# Designing a minibinder against InsB

The target is insertion element iso-IS1n protein InsB from Shigella dysenteriae.

Target sequence: MALICELDEQWSFVGSKARQHWLWYAYNTKTGGVLAYTFGPRTDETCRELLALLTPFNIGMLTSDDWGSYGREVPKDKHLTGKIFTQRIERNNLTLRTRIKRLARKTICFSRSVEIHEKVIGTFIEKHMFY

Starting binder sequence: SEYERRRQKLAKEIFELMDKLDGVDMIEVVFDEGDFRLKLYNGEPEPIYEREEPFSSSEILKAMEKAIEMLKEVVAEQ

This is the structural model for those sequences.
Amino acid sequence: MALICELDEQWSFVGSKARQHWLWYAYNTKTGGVLAYTFGPRTDETCRELLALLTPFNIGMLTSDDWGSYGREVPKDKHLTGKIFTQRIERNNLTLRTRIKRLARKTICFSRSVEIHEKVIGTFIEKHMFY
Amino acid sequence: SEYERRRQKLAKEIFELMDKLDGVDMIEVVFDEGDFRLKLYNGEPEPIYEREEPFSSSEILKAMEKAIEMLKEVVAEQ
């Protein structure tokens, strides 16, 4: 059975100078649950870390809004991009994204340190949002 | 951009207010077009303070402005 998941990034403010900090995550587009997450700068290396965490799930198809690093790192036969393919998936993605947005409220975090930020966010995801 | 400058100004104000809150290491704002929730953390996974209010926007800047209002009230309550 092919599992369709969405790759995304979310940013927060961390440290006294309100520096942006990135959470990368993949979620099951059918359930809205998080399959894997990692923290890191917006680089191909962070993207590779996230994709490596997805190996045990045997993901059939991946979608993303920002396809820069994803376009370079995601196998092209699994990545949902391109206009013709997008037209077929956009109807399903629109419905799924609407359901996911209703389940995932907007969140902004302001954290004094990276260590505390990652501990609190990671614990929450593992406790409440893992599959 | 002017939007980005405004966002950074609001973020700085939120950090200044957090500095006035004893023991608070992280502030989380969760919102949609119906509800606004402010959570304060002290390094443990569970929040030590939580307050929910009605809300009517999905805009990040308006949520940050609302957070500032509520944080000023929390600081005053100390």

All structures and binding outcomes here are computed, and experiments might show something different.

## The paired strand and the helices beside it

Round 1. What does M26I+F31E do? In the binder's first strand, Met26 touches target Cys109, Ser111, Val120 and Ile121. Binder Phe31 lies against target Lys106 and Ile108, pairing backbones with Lys106.

Result: Predicted binding is reduced, and the starting design remains the baseline. The binder can no longer be placed reliably. Branching at position 26 or charge at position 31 may disturb nonpolar packing, but their effects cannot be separated.

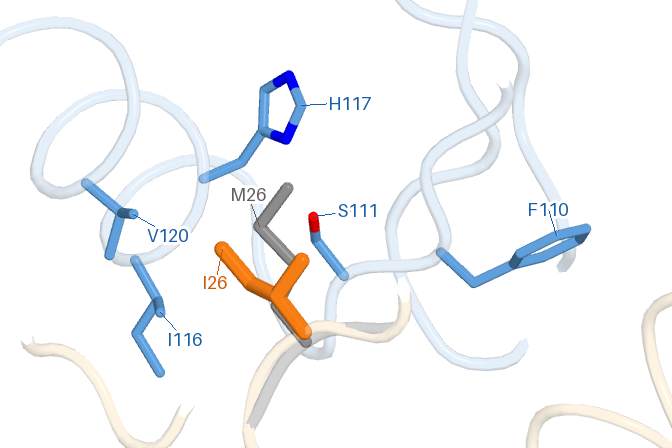
M26I near target Phe110, Ser111 and Val120, with the old binder overlaid on the new pose, the old side chain gray, the new one orange and target residues blue. Each close-up shows one of several predicted models, with close polar atoms joined by dashes; a bond that most other predictions lack is treated as absent in the text.

Round 2. How does R7E+Y41F fare? Arg7, in the binder's first helix, rests on target Trp11 and Phe13. Tyr41, in its second strand, touches target Val120.

Result: The pair comes out ahead in the prediction and becomes the baseline. Glu7 touches Phe13, and Phe41 keeps the Val120 contact. An acid may suit this lysine- and arginine-rich target, though neither mutation is tested alone.

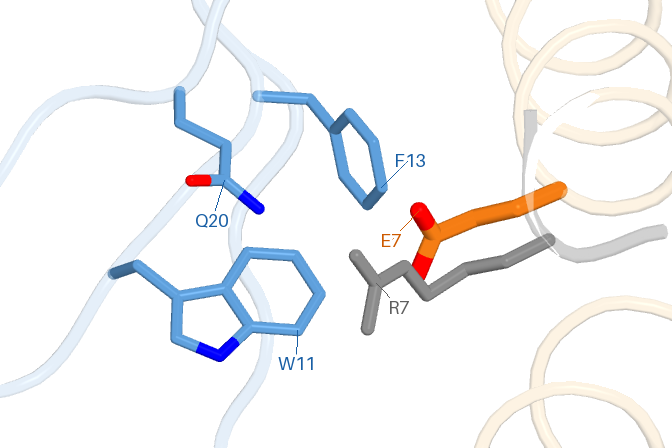
R7E beside target Trp11, Phe13 and Gln20.

Round 3. What follows from D25S? Binder Asp25, in the first strand, pairs backbones with target Arg112 and touches both it and Ile116.

Result: Predicted binding is essentially unchanged, so Asp25 stays. Serine makes the same contacts, suggesting that the backbone matters more here than the charge.

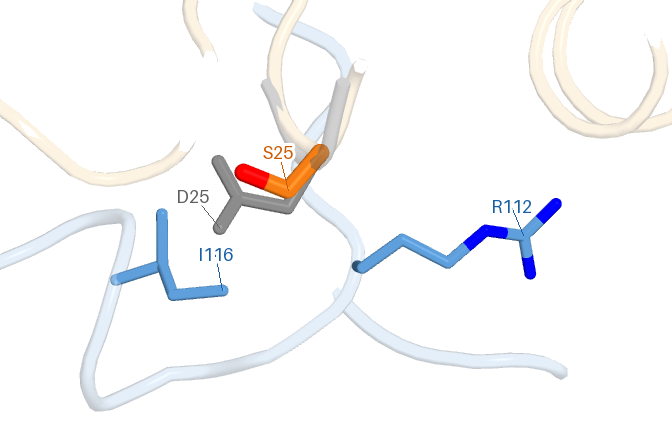
D25S with target Arg112 and Ile116.

Round 4. What happens when M26Y puts a ring on that strand? In the baseline, binder Met26 reaches target Cys109, Ser111, His117, Val120 and Ile121.

Result: The mutant comes out behind in the prediction and is dropped. Tyr26 loses His117 and Ile121, and binder Phe41 parts from Val120. A rigid ring probably cannot follow flexible methionine into the space between the target's strand and helix.

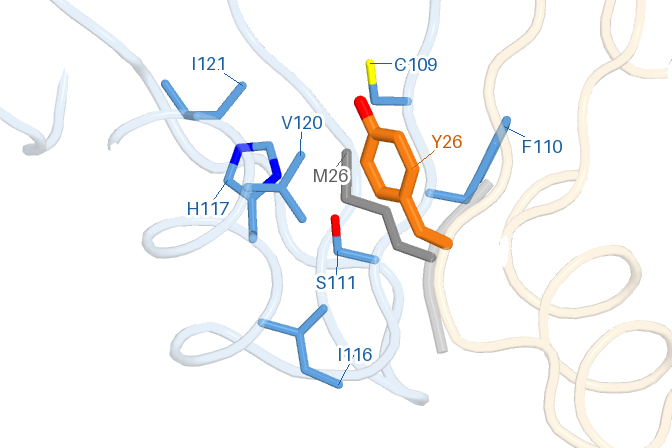
M26Y among target Cys109, Ser111, His117, Val120 and Ile121.

Round 5. Does M64L matter? Met64, in the binder's second helix, lies against target Phe13 and Phe110.

Result: The prediction is about level, and Met64 stays. Leucine touches only Phe110, which suggests that reaching Phe13 from here is dispensable.

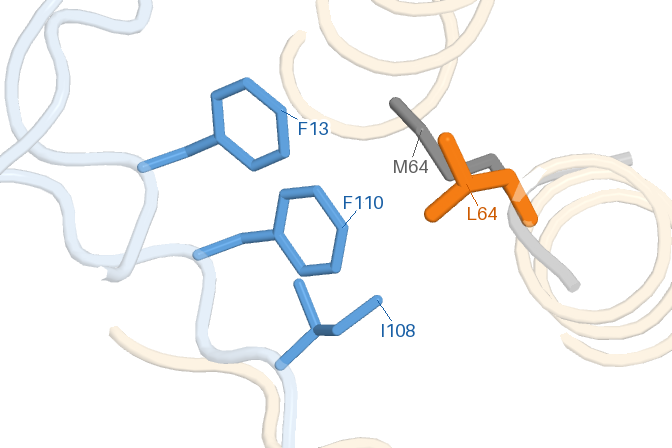
M64L near target Phe13, Ile108 and Phe110.

Round 6. What is the effect of F15E+I27F? Phe15, in the binder's first helix, contacts target Phe13, Ala18, Phe110 and Ser111. Binder Ile27 rests against Phe110 and pairs with its backbone.

Result: Predicted binding is reduced, and neither mutation is kept. No dependable bound arrangement emerges. Burying a charge among aromatic rings could be costly, as could crowding at position 27.

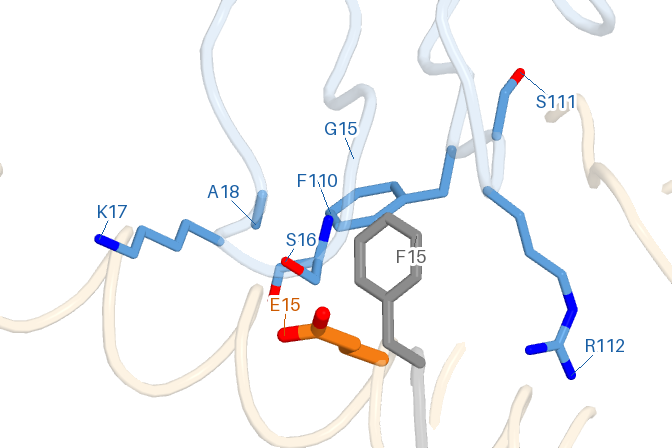
F15E near target Ala18, Phe110 and Ser111.

Round 7. How does the shorter side chain of I60V fare? Ile60, in the binder's second helix, touches target Ile108.

Result: Predicted binding is about the same, so Ile60 remains. Valine contacts target Trp11 instead, perhaps trading one nonpolar contact for a comparable one.

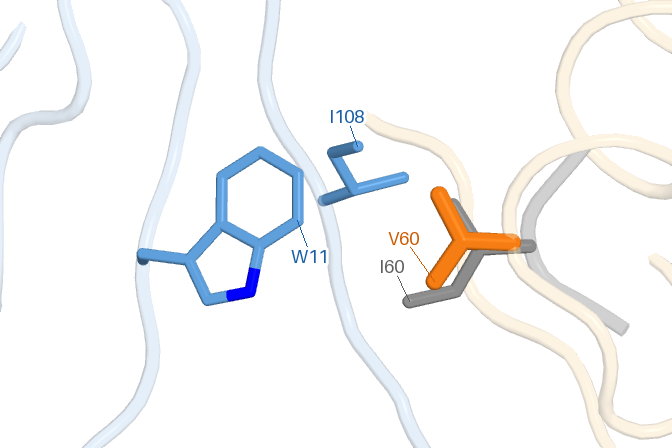
I60V with target Trp11 and Ile108.

Round 8. What does F15Q do? It places a neutral amide where binder Phe15 meets target Phe13, Ala18, Phe110 and Ser111.

Result: The design comes out slightly behind in the prediction, and Phe15 stays. Gln15 hydrogen-bonds to the backbones of target Gly15 and Ser111 but leaves both aromatic rings. The new bonds may repay only part of the lost packing.

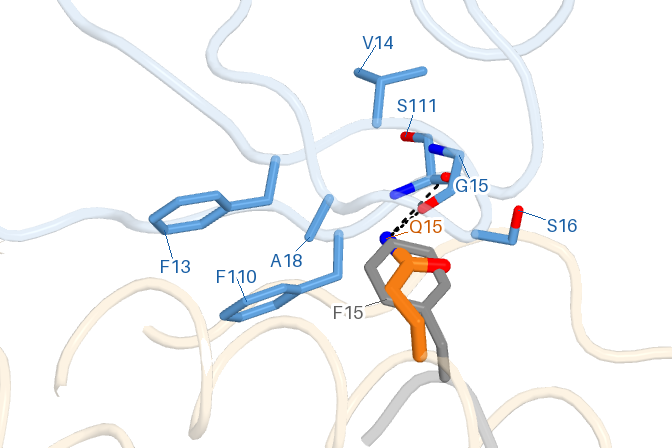
F15Q among target Phe13, Gly15, Ala18, Phe110 and Ser111.

## The ends of the strands

Round 9. What comes of V30Q+D32W? In the binder's first strand, Val30 touches target Arg105 and Thr107, while Asp32 only grazes Arg105.

Result: Predicted binding is roughly unchanged, and the baseline stands. Gln30 hydrogen-bonds to Thr107, and both new side chains lie against Arg105. These contacts may be too exposed to water to add much.

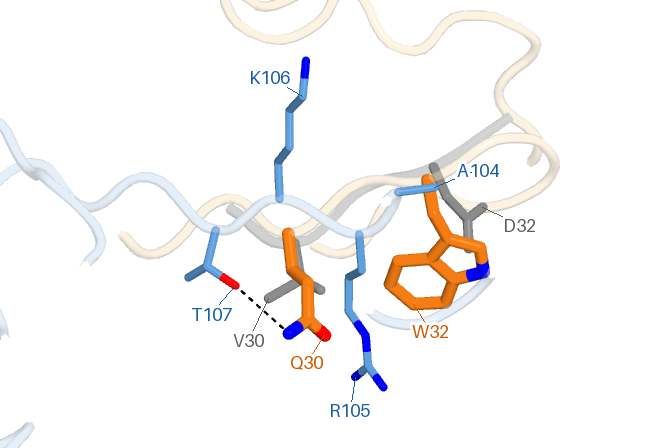
V30Q+D32W beside target Arg105, Lys106 and Thr107.

Round 10. How does F41Y+S58D compare? Binder Phe41 touches target Val120, and Ser58, in a binder loop, has a backbone hydrogen bond with target Lys106.

Result: The two designs are about even in the prediction, so neither mutation is adopted. Both contacts persist, suggesting that either ring can cover Val120.

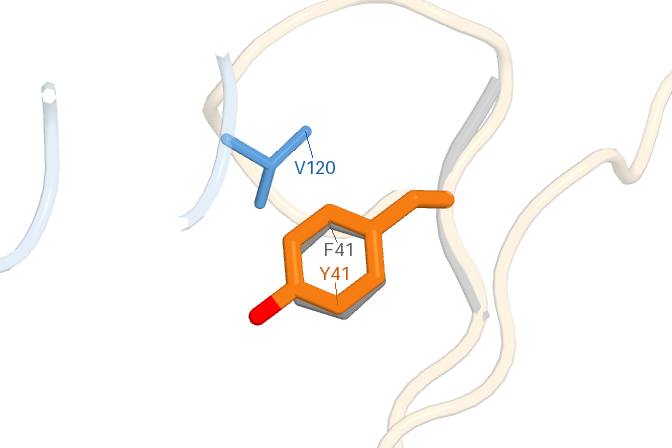
F41Y next to target Val120.

Round 11. What does the added bulk of D25W do? Binder Asp25 sits against target Arg112 and Ile116, sharing a backbone hydrogen bond with Arg112.

Result: Predicted binding hardly moves, and Asp25 is retained. Tryptophan preserves those contacts, as serine does. With such different residues performing alike, this position probably works mainly through its backbone.

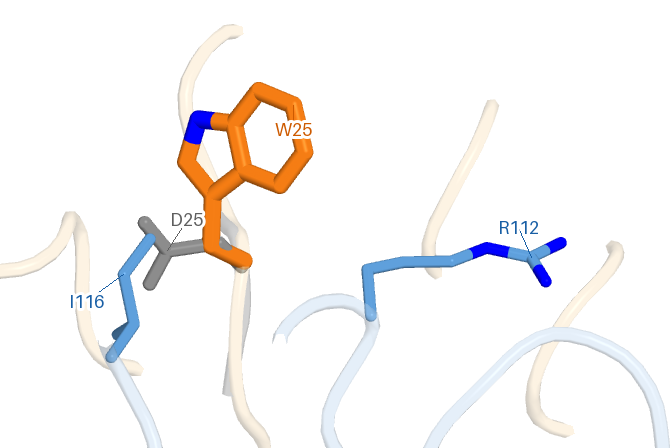
D25W with target Arg112 and Ile116.

## The first helix and the target's basic loop

Round 12. Does K12R make a difference? Lys12, in the binder's first helix, has no lasting contact with the target.

Result: Predicted binding is improved, and K12R joins the baseline. Arg12 keeps the positive charge and also lacks a steady partner, so the contacts do not explain the gain.

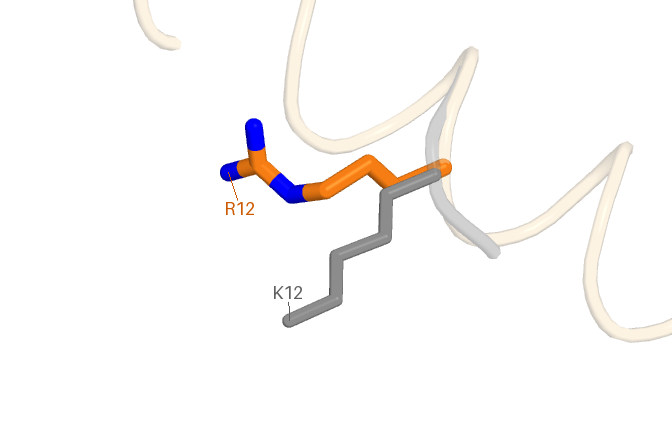
K12R, with no target residue near enough to draw.

Round 13. What happens with E7I+V30E? Binder Glu7 touches target Phe13, and binder Val30 meets target Arg105 and Thr107.

Result: The pair comes out behind in the prediction and is set aside. Ile7 touches both Phe13 and target Trp11, and Glu30 forms a salt bridge with Arg105. However, binder Glu46 loses its bridge to target Lys127, and binder Met26 and Met64 lose some packing. Those losses may outweigh the gains, with neither mutation singled out.

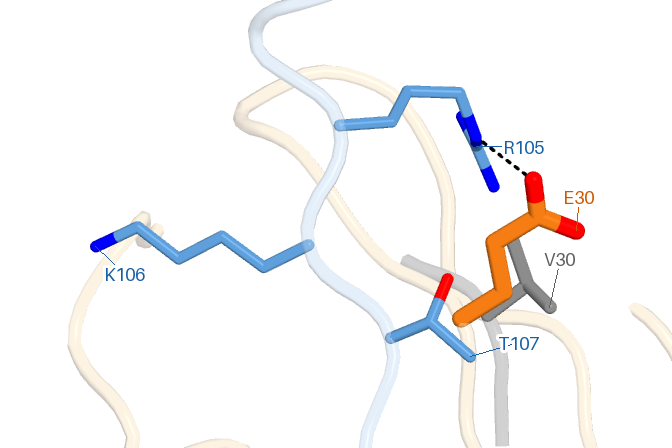
V30E beside target Arg105, Lys106 and Thr107.

Round 14. How does V30I+F31Y fare? Binder Val30 contacts target Arg105 and Thr107, while binder Phe31 lies along target Lys106 and pairs with its backbone.

Result: Predicted binding is slightly improved, and both mutations are carried forward. Tyr31 keeps the Lys106 contacts, while Ile30 only brushes Lys106 and Thr107. Binder Asp32 shifts to Lys106, giving up a salt bridge with Arg105, and binder Arg37 is no longer close to Arg105. Less repulsion between the arginines may contribute.

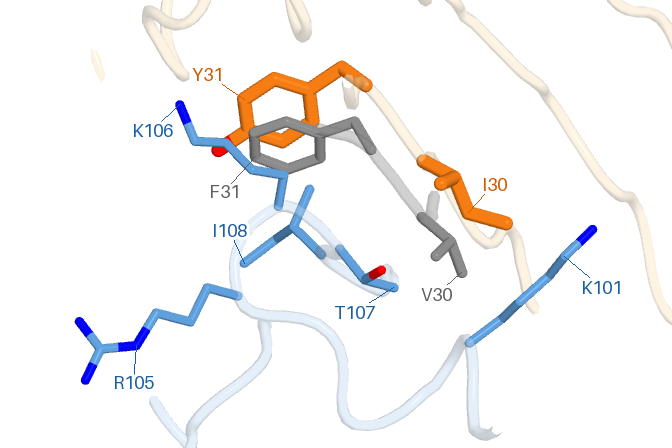
V30I+F31Y near target Arg105, Lys106, Thr107 and Ile108.

## The rim of the interface

Round 15. What does E44S change? Glu44, in a binder loop, makes only glancing contact with target Val120.

Result: The mutant comes out ahead in the prediction and is the new baseline. Ser44 likewise just skims Val120, so the contacts offer no explanation. A smaller residue might help the loop settle beside the target's helix.

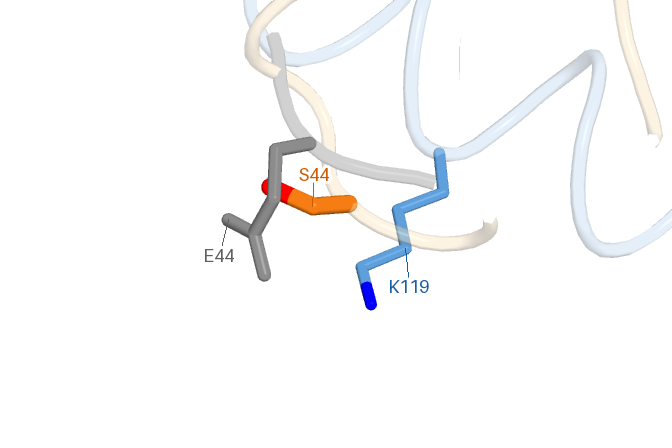
E44S near target Lys119.

Round 16. What if R12K+F41Y restores two starting residues? Binder Arg12 now grazes target Ser16 and Lys17, and binder Phe41 rests on target Val120.

Result: Predicted binding is about unchanged, and the baseline holds. Lys12 touches Lys17, while Tyr41 keeps Val120 and adds a hydrogen bond to target Arg102. That bond might offset losing Arg12, or arginine's advantage may depend on context.

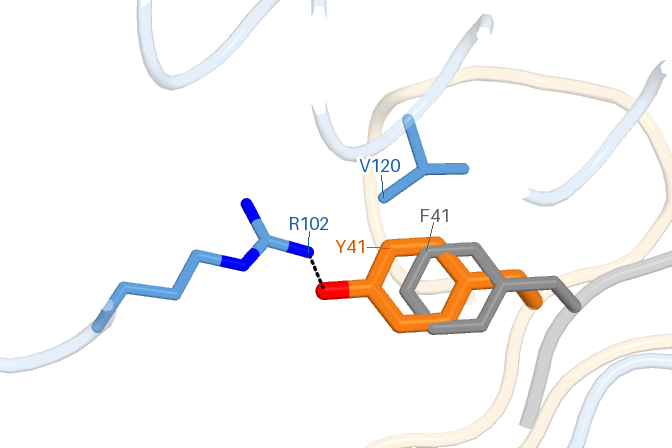
F41Y with target Arg102 and Val120.

Round 17. What follows when D32Q removes a charge? Binder Asp32, in the first strand, lies against target Lys106.

Result: Predicted binding is probably reduced, so Asp32 stays. Gln32 touches target Arg105 instead. An acid may suit this basic loop, although the neutral outcome of V30Q+D32W on an earlier baseline argues against a strict need for one.

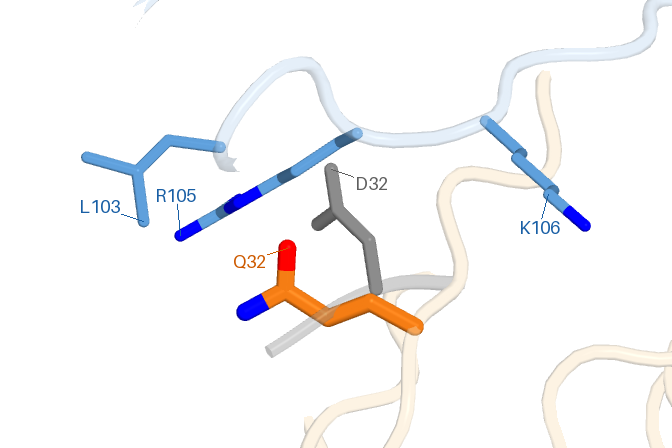
D32Q beside target Leu103, Arg105 and Lys106.

Round 18. How does E7W compare? In the current baseline, binder Glu7 touches target Trp11 and Phe13.

Result: Tryptophan comes out behind in the prediction, and Glu7 is kept. Trp7 touches the same rings, while binder Gln8 loses its hydrogen bond to the backbone of target Ala18. The lost charge or a shifted helix may be responsible.

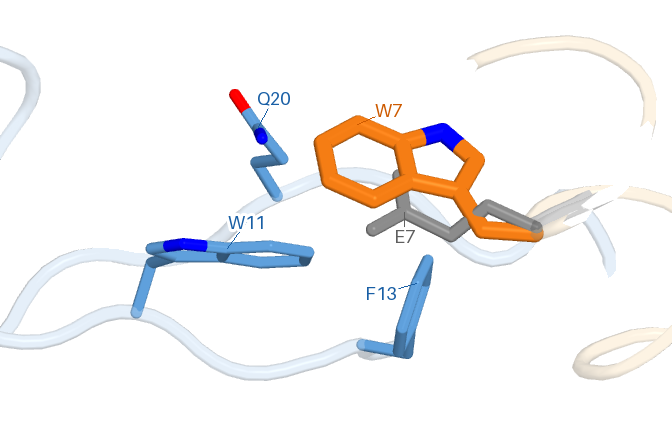
E7W beside target Trp11, Phe13 and Gln20.

## The whole interface

The best design carries R7E+K12R+V30I+F31Y+Y41F+E44S. It comes out far ahead of the start in the prediction, and its interface is modelled with moderate confidence.

Final binder sequence: SEYERREQKLAREIFELMDKLDGVDMIEVIYDEGDFRLKLFNGSPEPIYEREEPFSSSEILKAMEKAIEMLKEVVAEQ

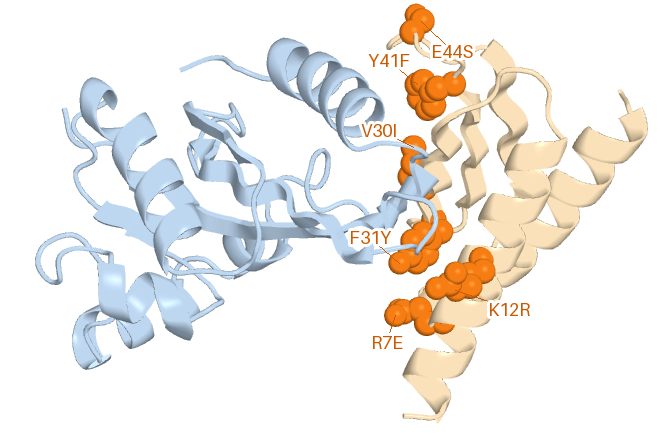
The final complex, with the target pale blue, the binder pale orange and side chains that differ from the start as orange spheres.

The predictions favor a binder strand whose positions 25, 27, 29 and 31 pair backbones with target Arg112, Phe110, Ile108 and Lys106. Around it, they favor flexible, nonpolar methionine at binder position 26, reaching target Val120 and Ile121, and phenylalanine at 15, against target Phe13 and Phe110. Either phenylalanine or tyrosine serves at binder positions 31 and 41. Position 25 accepts very different sizes, while 60 and 64 tolerate the similar nonpolar residues tried.

At the binder's rim, the predictions favor Ser44 and, less certainly, Arg12 and Asp32. They also lean toward Glu7 despite its aromatic neighbors, though only the comparison with tryptophan isolates that position.

They disfavor tyrosine at binder position 26, tryptophan at 7 and, mildly, glutamine at 15. Charges at 15 and 31 also look best avoided, with the caution that each is tested only alongside another mutation.